# Tuning a helical minibinder against SarZ

A tyrosine near the start of the chain is the landmark of this mostly helical site on the target, SarZ, an HTH-type transcriptional regulator from Clostridium. Nothing here comes from a binding measurement; every structure and effect is predicted.

Target sequence: MYISKTYRYKESYLSRRFKKYNLSSGSFAYLLALSKNEGISQIQISRDIGNDRAMSARTINKLIEDGVIYKVQDEKDGRAYKLYLTDKGKEILPLVHKEINEIIDFLTKDLTEDEKRITINALKSIFEKSKILRNGENTL

Starting 90-residue binder: GRREEARRALEASFEVAGSILESADSGSLPRPSEISELIRERGLNPADFADKFIFAAQQPDPEERRLAALLAALDLIALGYLIYERLESS

Folding the sequences together gives this model.
Amino acid sequence: MYISKTYRYKESYLSRRFKKYNLSSGSFAYLLALSKNEGISQIQISRDIGNDRAMSARTINKLIEDGVIYKVQDEKDGRAYKLYLTDKGKEILPLVHKEINEIIDFLTKDLTEDEKRITINALKSIFEKSKILRNGENTL
Amino acid sequence: GRREEARRALEASFEVAGSILESADSGSLPRPSEISELIRERGLNPADFADKFIFAAQQPDPEERRLAALLAALDLIALGYLIYERLESS
Repeated sequence: MYISKTYRYKESYLSRRFKKYNLSSGSFAYLLALSKNEGISQIQISRDIGNDRAMSARTINKLIEDGVIYKVQDEKDGRAYKLYLTDKGKEILPLVHKEINEIIDFLTKDLTEDEKRITINALKSIFEKSKILRNGENTL
Repeated sequence: GRREEARRALEASFEVAGSILESADSGSLPRPSEISELIRERGLNPADFADKFIFAAQQPDPEERRLAALLAALDLIALGYLIYERLESS
């Protein structure tokens, strides 16, 4: 199907682009989460991403090993850690944003503003109807 | 059965995609953990989408935010369809 292929092709391209920053597809979400929320705990970032704590710990440890983030022991709770971007992490983050925006622009460049607007509104309309299916009667 | 489960996953993906688009229009997205919980409640894995909705929320321009939300919504639909295909073929 077209939409599944589009998703796979986009993710494959991003993965290739992010290799030069030594970032996996699963790790740059943590970098994004930190950009607006430095000092976040390991527990809270795990909740934000939706990974279990063990998976988050593995990803965080790899990012620390790569020199992208660091952790500081929480002064109030000696077993808790706050997470921060290194200078390297702060340099990588705008490049990650640029790569994602370039893909969005490329995928949509041949669409008119009307086509973009119509597509967004059509999806929103379908979504609004779907709420009736979740909350409504057994029949339409 | 598996066909019913597949259909529910696809329907859930549309529902979550619409919620992301609606939130982008409101000018204030929920906290990432709230979006992750919403996705999980509908039977999807929020970790597969976290970069999409976190990125979209970080766009300062409303038009850029809406476009990023559109692509995140399409990714949700694509993943819902991939789950549907996997369950149908199993």

Mutations are always in the binder. Each candidate is built on the incumbent, the best design so far, and compared with it.

## 1. E15L

E15, on binder helix 1, forms a salt bridge with target R134. Is E15L expected to keep, gain or lose binding?

Prediction: Likely to lose a great deal. No reliable pose emerges. Leucine cannot pair with arginine's charge, so the salt bridge probably matters.

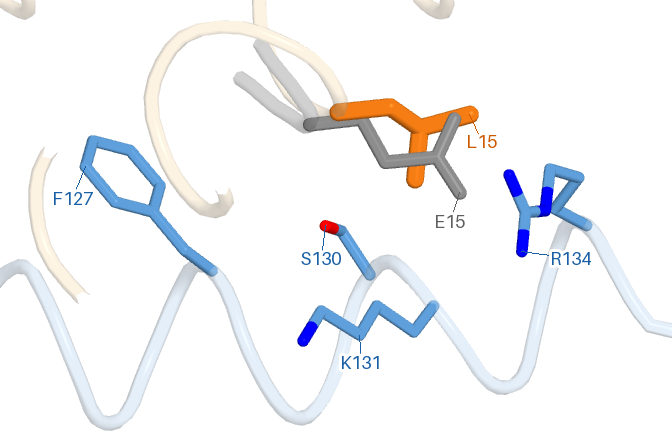
E15L beside target F127, K131 and R134, with the old side chain gray, the new one orange and target residues blue. Only one of the repeated predictions is pictured each time, with dashes for its possible hydrogen bonds; only those that persist from model to model count as bonds in the text.

## 2. L71F+L74K+L79A

These helix 4 leucines rest on target I104, I3 and Y7, respectively. Does L71F+L74K+L79A help, hurt or make no difference?

Prediction: It hurts badly. The complex cannot be modelled with confidence. A charge beside nonpolar I3 is a plausible cause, though no mutation is isolated.

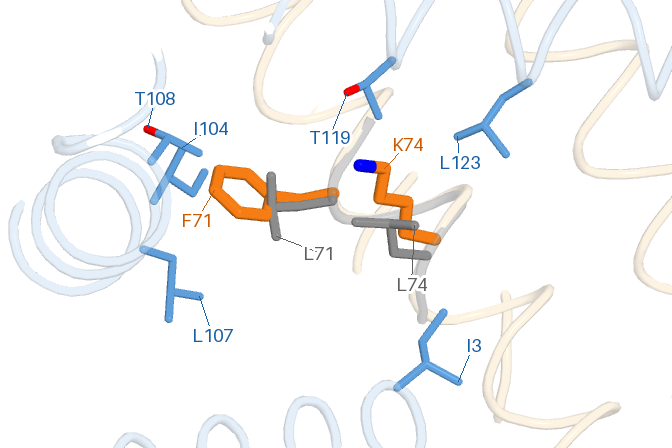
L71F and L74K, overlaid on the earlier pose, near target I3, I104 and L123.

## 3. A47S+L74V+D75E

A47, on helix 3, grazes target I49, G50 and N51. L74 meets target I3, while D75 lies against target Y7 and pairs with K10, close to E11. True or false: A47S+L74V+D75E binds less tightly than the incumbent.

Prediction: True, far less tightly. Its placement is uncertain. Shortening L74 may weaken nonpolar packing, but the other mutations could contribute.

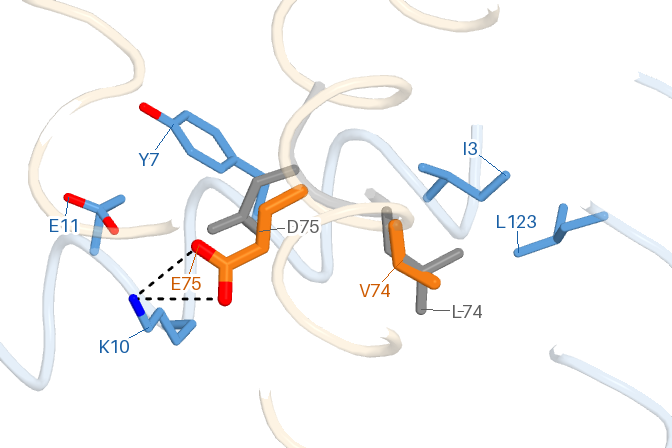
D75E and L74V near target I3, Y7, K10 and E11.

## 4. P32V+L71K+L82F

P32, on helix 2, touches target D48; L71 touches target I104, and L82 target S4 and Y7. Should we expect P32V+L71K+L82F to leave binding intact or change it?

Prediction: Change it, much for the worse. No dependable binding mode appears. Lysine against nonpolar I104 is one suspect among the three.

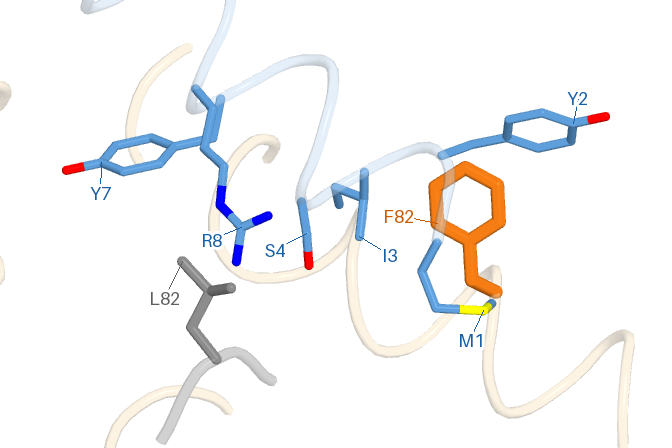
L82F, overlaid on the earlier pose, near target S4, Y7 and R8.

## 5. E64R

E64, on helix 4, has no lasting contact with the target. Could E64R give a tighter hold?

Prediction: Yes, a tighter hold. R64 hydrogen-bonds to target N101 and forms a salt bridge with D105. A long, positive side chain apparently suits this acidic spot, even though binder E22 loses its pairing with target K131. This candidate becomes the incumbent.

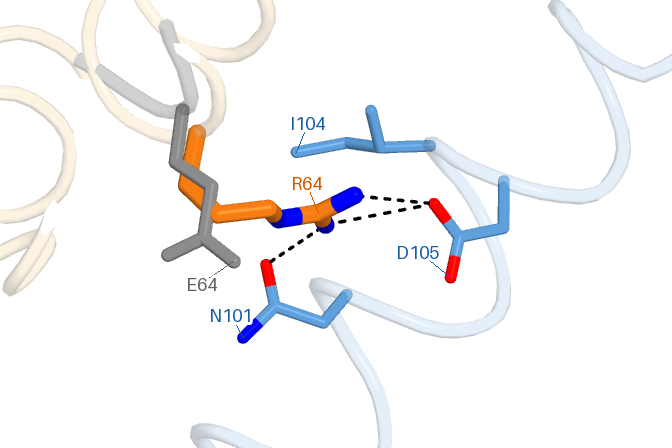
E64R with target N101, I104 and D105.

## 6. A78Y

A78, on helix 4, nestles against target I3 and Y7. Is A78Y likely to keep, gain or lose binding?

Prediction: Likely to lose binding. The tyrosine also reaches target S4, but binder L74 and I77 leave target I3, and L82 leaves Y7. The bulky ring probably props the helices apart.

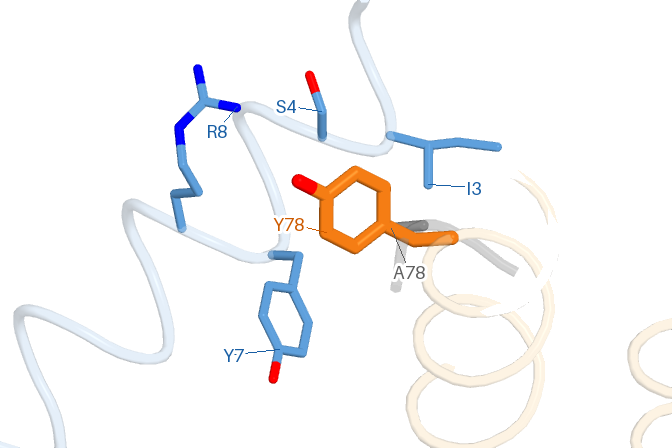
A78Y among target I3, S4, Y7 and R8.

## 7. E22P

E22, on helix 1, sits near the like charge of target E128. How would you rate E22P: helpful, harmful or neutral?

Prediction: Neutral. P22 only brushes target K124 and E128. Relief from repulsion may be offset by proline's poor fit in a helix.

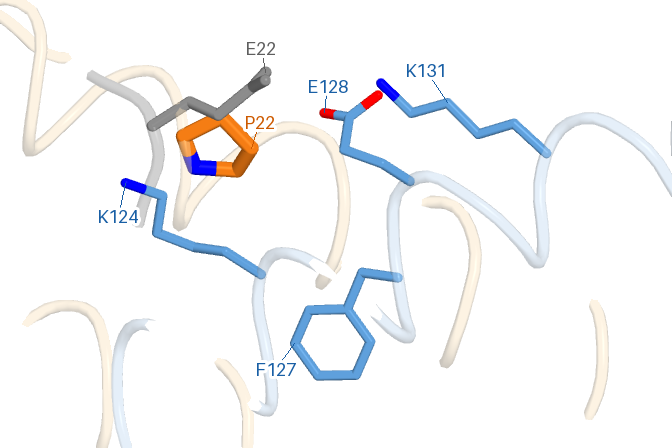
E22P near target K124, E128 and K131.

## 8. L67Y

L67, on helix 4, contacts target I104, T108 and K116. True or false: L67Y weakens binding.

Prediction: True, it binds less tightly. Y67 hydrogen-bonds to target E113 and lies against K116 and I120, giving up I104 and T108. Binder L21 and L70 also lose some packing, suggesting that the ring disturbs the surrounding fit.

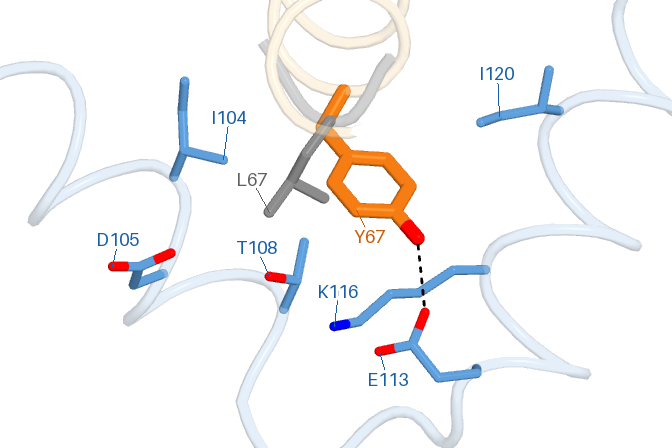
L67Y near target I104, T108, E113, K116 and I120.

## 9. A47Y+D51N+F53S

On helix 3, A47 shares a backbone hydrogen bond with target I49, D51 hydrogen-bonds to target S25 and touches A29, and F53 skims target D48. Will A47Y+D51N+F53S leave binding intact or change it?

Prediction: Change it, greatly for the worse. Y47 engages target G26 and N51 in place of I49. The new asparagine keeps target A29 but loses S25, and S53 makes no stable contact. The lost hydrogen bonds may be responsible.

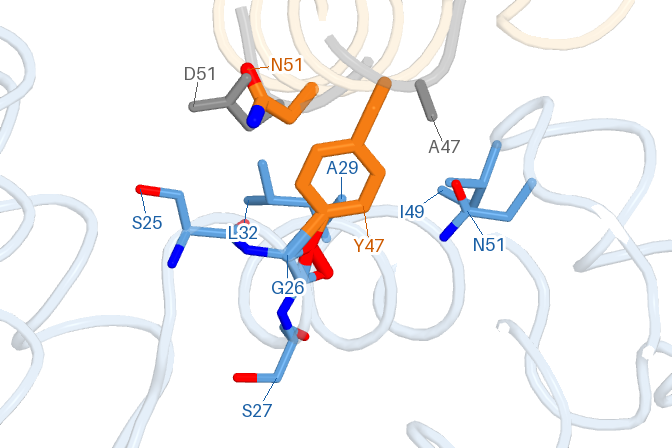
A47Y and D51N near target S25, G26, A29, I49 and N51.

## 10. E15R+E22I+D75E

E15 pairs with target R134, E22 neighbours target E128, and D75 meets target Y7 and K10. Could E15R+E22I+D75E tighten the hold?

Prediction: No, a far looser hold. I22 rests on target K124 and E75 keeps the K10 salt bridge, but R15 confronts R134 with a like charge. That reversal is the likeliest cause, consistent with E15L.

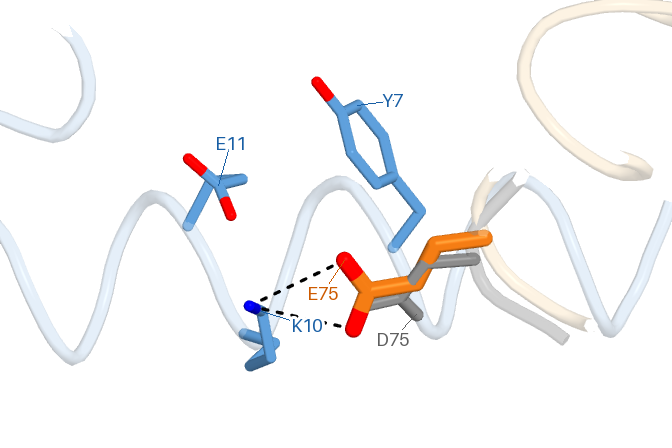
D75E with target Y7, K10 and E11.

## 11. R42Y+F55Y+D75E

R42, on helix 2, lies near the like charge of target R134. F55, on helix 3, contacts target L32, H97 and I100, and D75 pairs with target K10. Is R42Y+F55Y+D75E expected to keep, gain or lose binding?

Prediction: Likely to lose binding. Y42 finds no regular partner. Y55 trades target L32 for I104 and a hydrogen bond to N101, while E75 loses the K10 bridge. The added hydroxyl at 55 may shift the fit, though it is not tested alone.

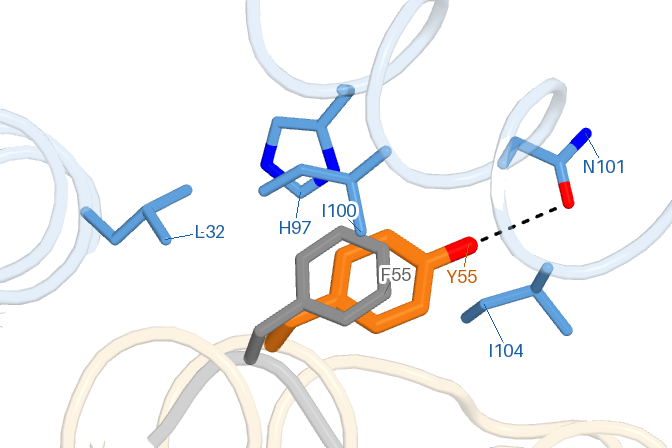
F55Y among target L32, H97, I100, N101 and I104.

## 12. D75E

D75 touches target Y7 and pairs with K10, close to E11. On its own, does D75E help, hurt or make no difference?

Prediction: It is neutral. The longer acid keeps these contacts and also leans on target K10. The earlier losses involving D75E therefore probably owe more to its companions.

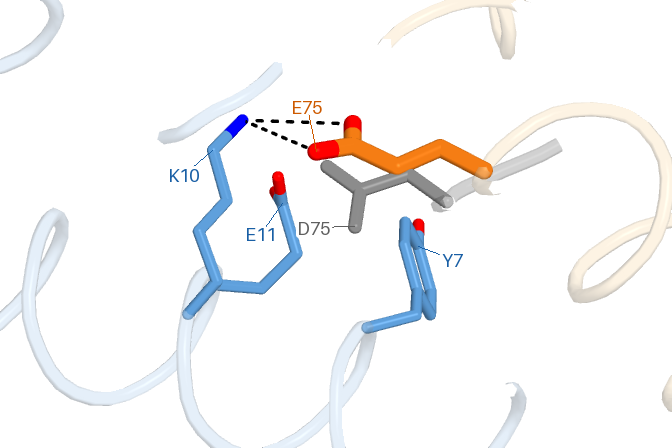
D75E beside target Y7, K10 and E11.

## 13. P46A+L70V+L71Y

P46, on helix 3, touches target G50. L70 contacts target T119 and I120, and L71 target I104. True or false: P46A+L70V+L71Y binds less tightly than the incumbent.

Prediction: True. A46 only grazes the target, V70 keeps just I120, and Y71 meets target K10, I103 and I104. Thinner packing at 46 and 70, or a poorly placed hydroxyl at 71, could explain the loss.

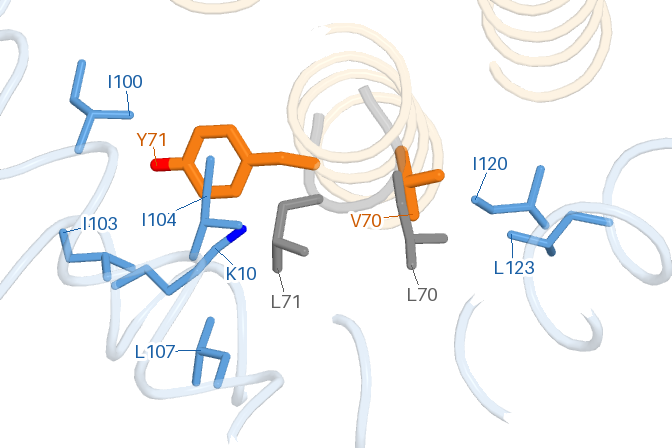
L71Y and L70V near target K10, I103, I104 and I120.

## 14. Q59Y+L67R+Y81N

Q59, in a loop, lightly touches target H97 and N101. On helix 4, L67 meets target I104, T108 and K116, and Y81 covers target M1. Should Q59Y+L67R+Y81N preserve binding or change it?

Prediction: Change it, sharply for the worse. No trustworthy pose is found. Arginine beside target K116, or the missing ring over M1, might be responsible.

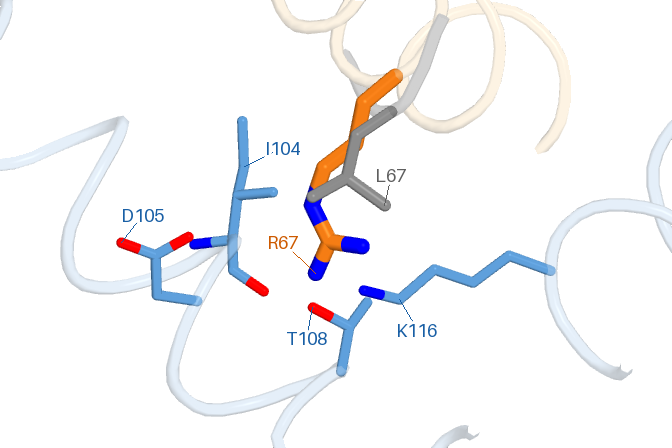
L67R, overlaid on the earlier pose, near target I104, T108 and K116.

## 15. F53W+L67I+L82Q

F53 skims target D48, L67 contacts target I104, T108 and K116, and L82 lies along target S4, Y7 and R8. Could F53W+L67I+L82Q strengthen the grip?

Prediction: No, the hold stays similar. W53 has no consistent contact, I67 keeps only target K116, and Q82 only Y7. The contacts do not explain why this thinner packing is tolerated.

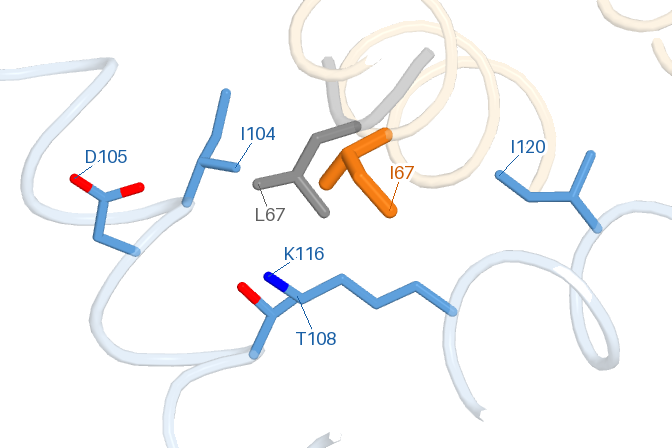
L67I near target I104, T108 and K116.

## 16. L71F

L71 rests on target I104. Is L71F alone likely to keep, gain or lose binding?

Prediction: Likely to gain binding. F71 retains target I104 and extends to L107 and T108, apparently filling a largely nonpolar hollow. The loss in candidate 2 thus probably comes from its other mutations. L71F joins E64R in the incumbent.

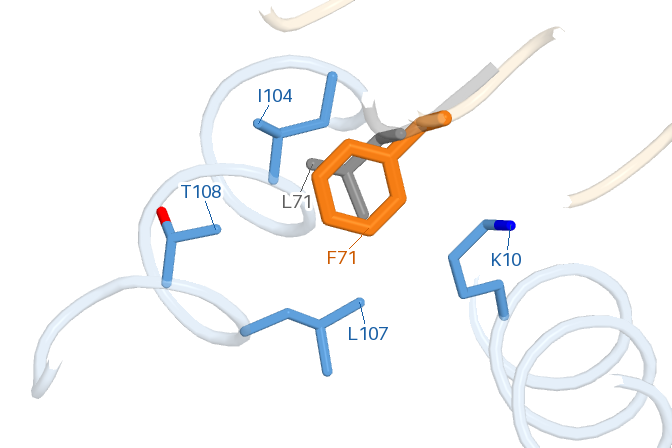
L71F with target I104, L107 and T108.

## 17. A47G+F71L+L79S

A47 bonds to the backbone of target I49 and touches N51. F71 covers target I104, L107 and T108, and L79 touches target Y7. Rate A47G+F71L+L79S: helps, hurts or neutral?

Prediction: It hurts. G47 keeps only the backbone bond, L71 only target I104, and S79 slips out of contact. Undoing L71F probably accounts for at least part of the loss.

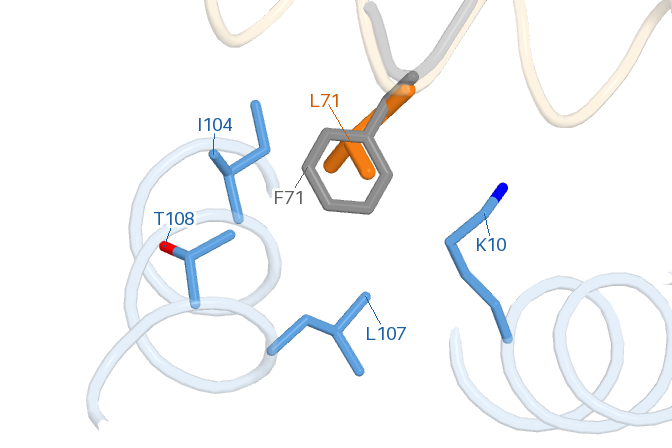
F71L beside target I104, L107 and T108.

## 18. E22S+P30S+L79S

In this incumbent, E22 pairs with target K131 but remains near E128. P30, in a loop, has no persistent target contact, and L79 touches target Y7. True or false: E22S+P30S+L79S binds less tightly.

Prediction: False; it binds more tightly. S22 hydrogen-bonds to target E128, while S30 and S79 make no steady contact. Replacing repulsion with a hydrogen bond is a plausible reason, though none of the mutations is isolated. All three are carried forward.

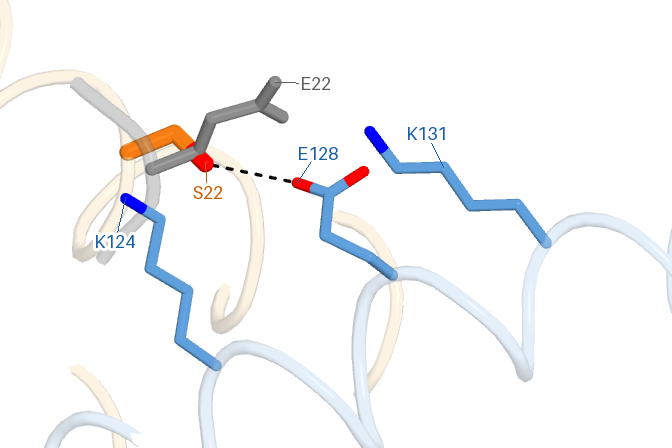
E22S with target K124, E128 and K131.

## 19. S36I

S36, on helix 2, hydrogen-bonds to the backbone of target D48. Should we expect S36I to leave binding intact or change it?

Prediction: Change it, much for the worse. I36 touches target D48 but cannot make that bond, and binder P32 and S33 lose their packing on target R47 and D48. The branched side chain probably pushes helix 2 away.

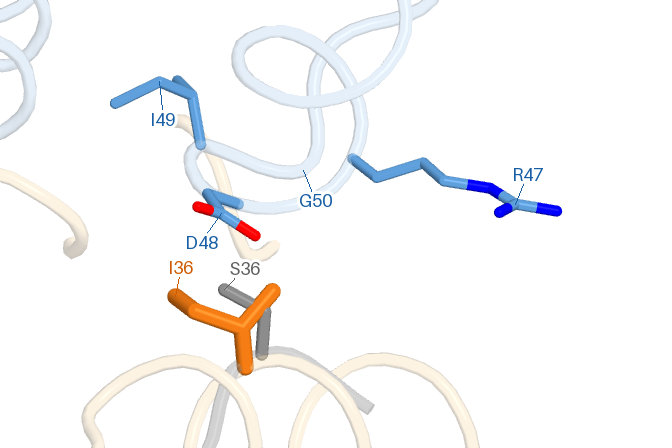
S36I near target R47, D48, I49 and G50.

## What this target wants from a binder

The best design is candidate 18, carrying E22S+P30S+E64R+L71F+L79S. Its interface is modelled with confidence, and it is predicted to bind far better than the starting design.

Final binder: GRREEARRALEASFEVAGSILSSADSGSLSRPSEISELIRERGLNPADFADKFIFAAQQPDPERRRLAALFAALDLIASGYLIYERLESS

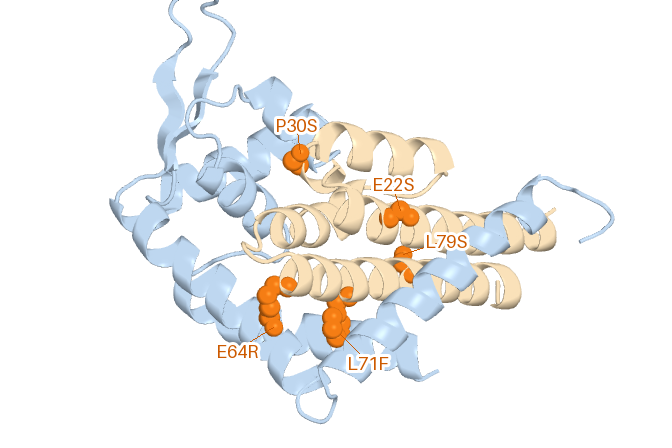
The final complex, with the target pale blue, the binder pale orange and side chains that differ from the start as orange spheres.

The predictions favor a nonpolar center: phenylalanine at binder position 71 against target I104, L107 and T108, and a small alanine at 78 against target I3 and Y7. Binder L74 on target I3, F55 on target H97 and I100, and L21 on target L123 and F127 extend the packing, though none is tested alone.

Around that center, they favor matched polar partners: glutamate at 15 for target R134, arginine at 64 for target N101 and D105, and serine at 36 for the backbone of target D48. Either acid serves at 75 beside target K10, and serine at 22 appears to suit target E128.

They disfavor tyrosine at 67 or 78, isoleucine at 36 and loss of the acid at 15. Positive charges at 67, 71 and 74 also look risky, though that evidence comes only from combined mutations.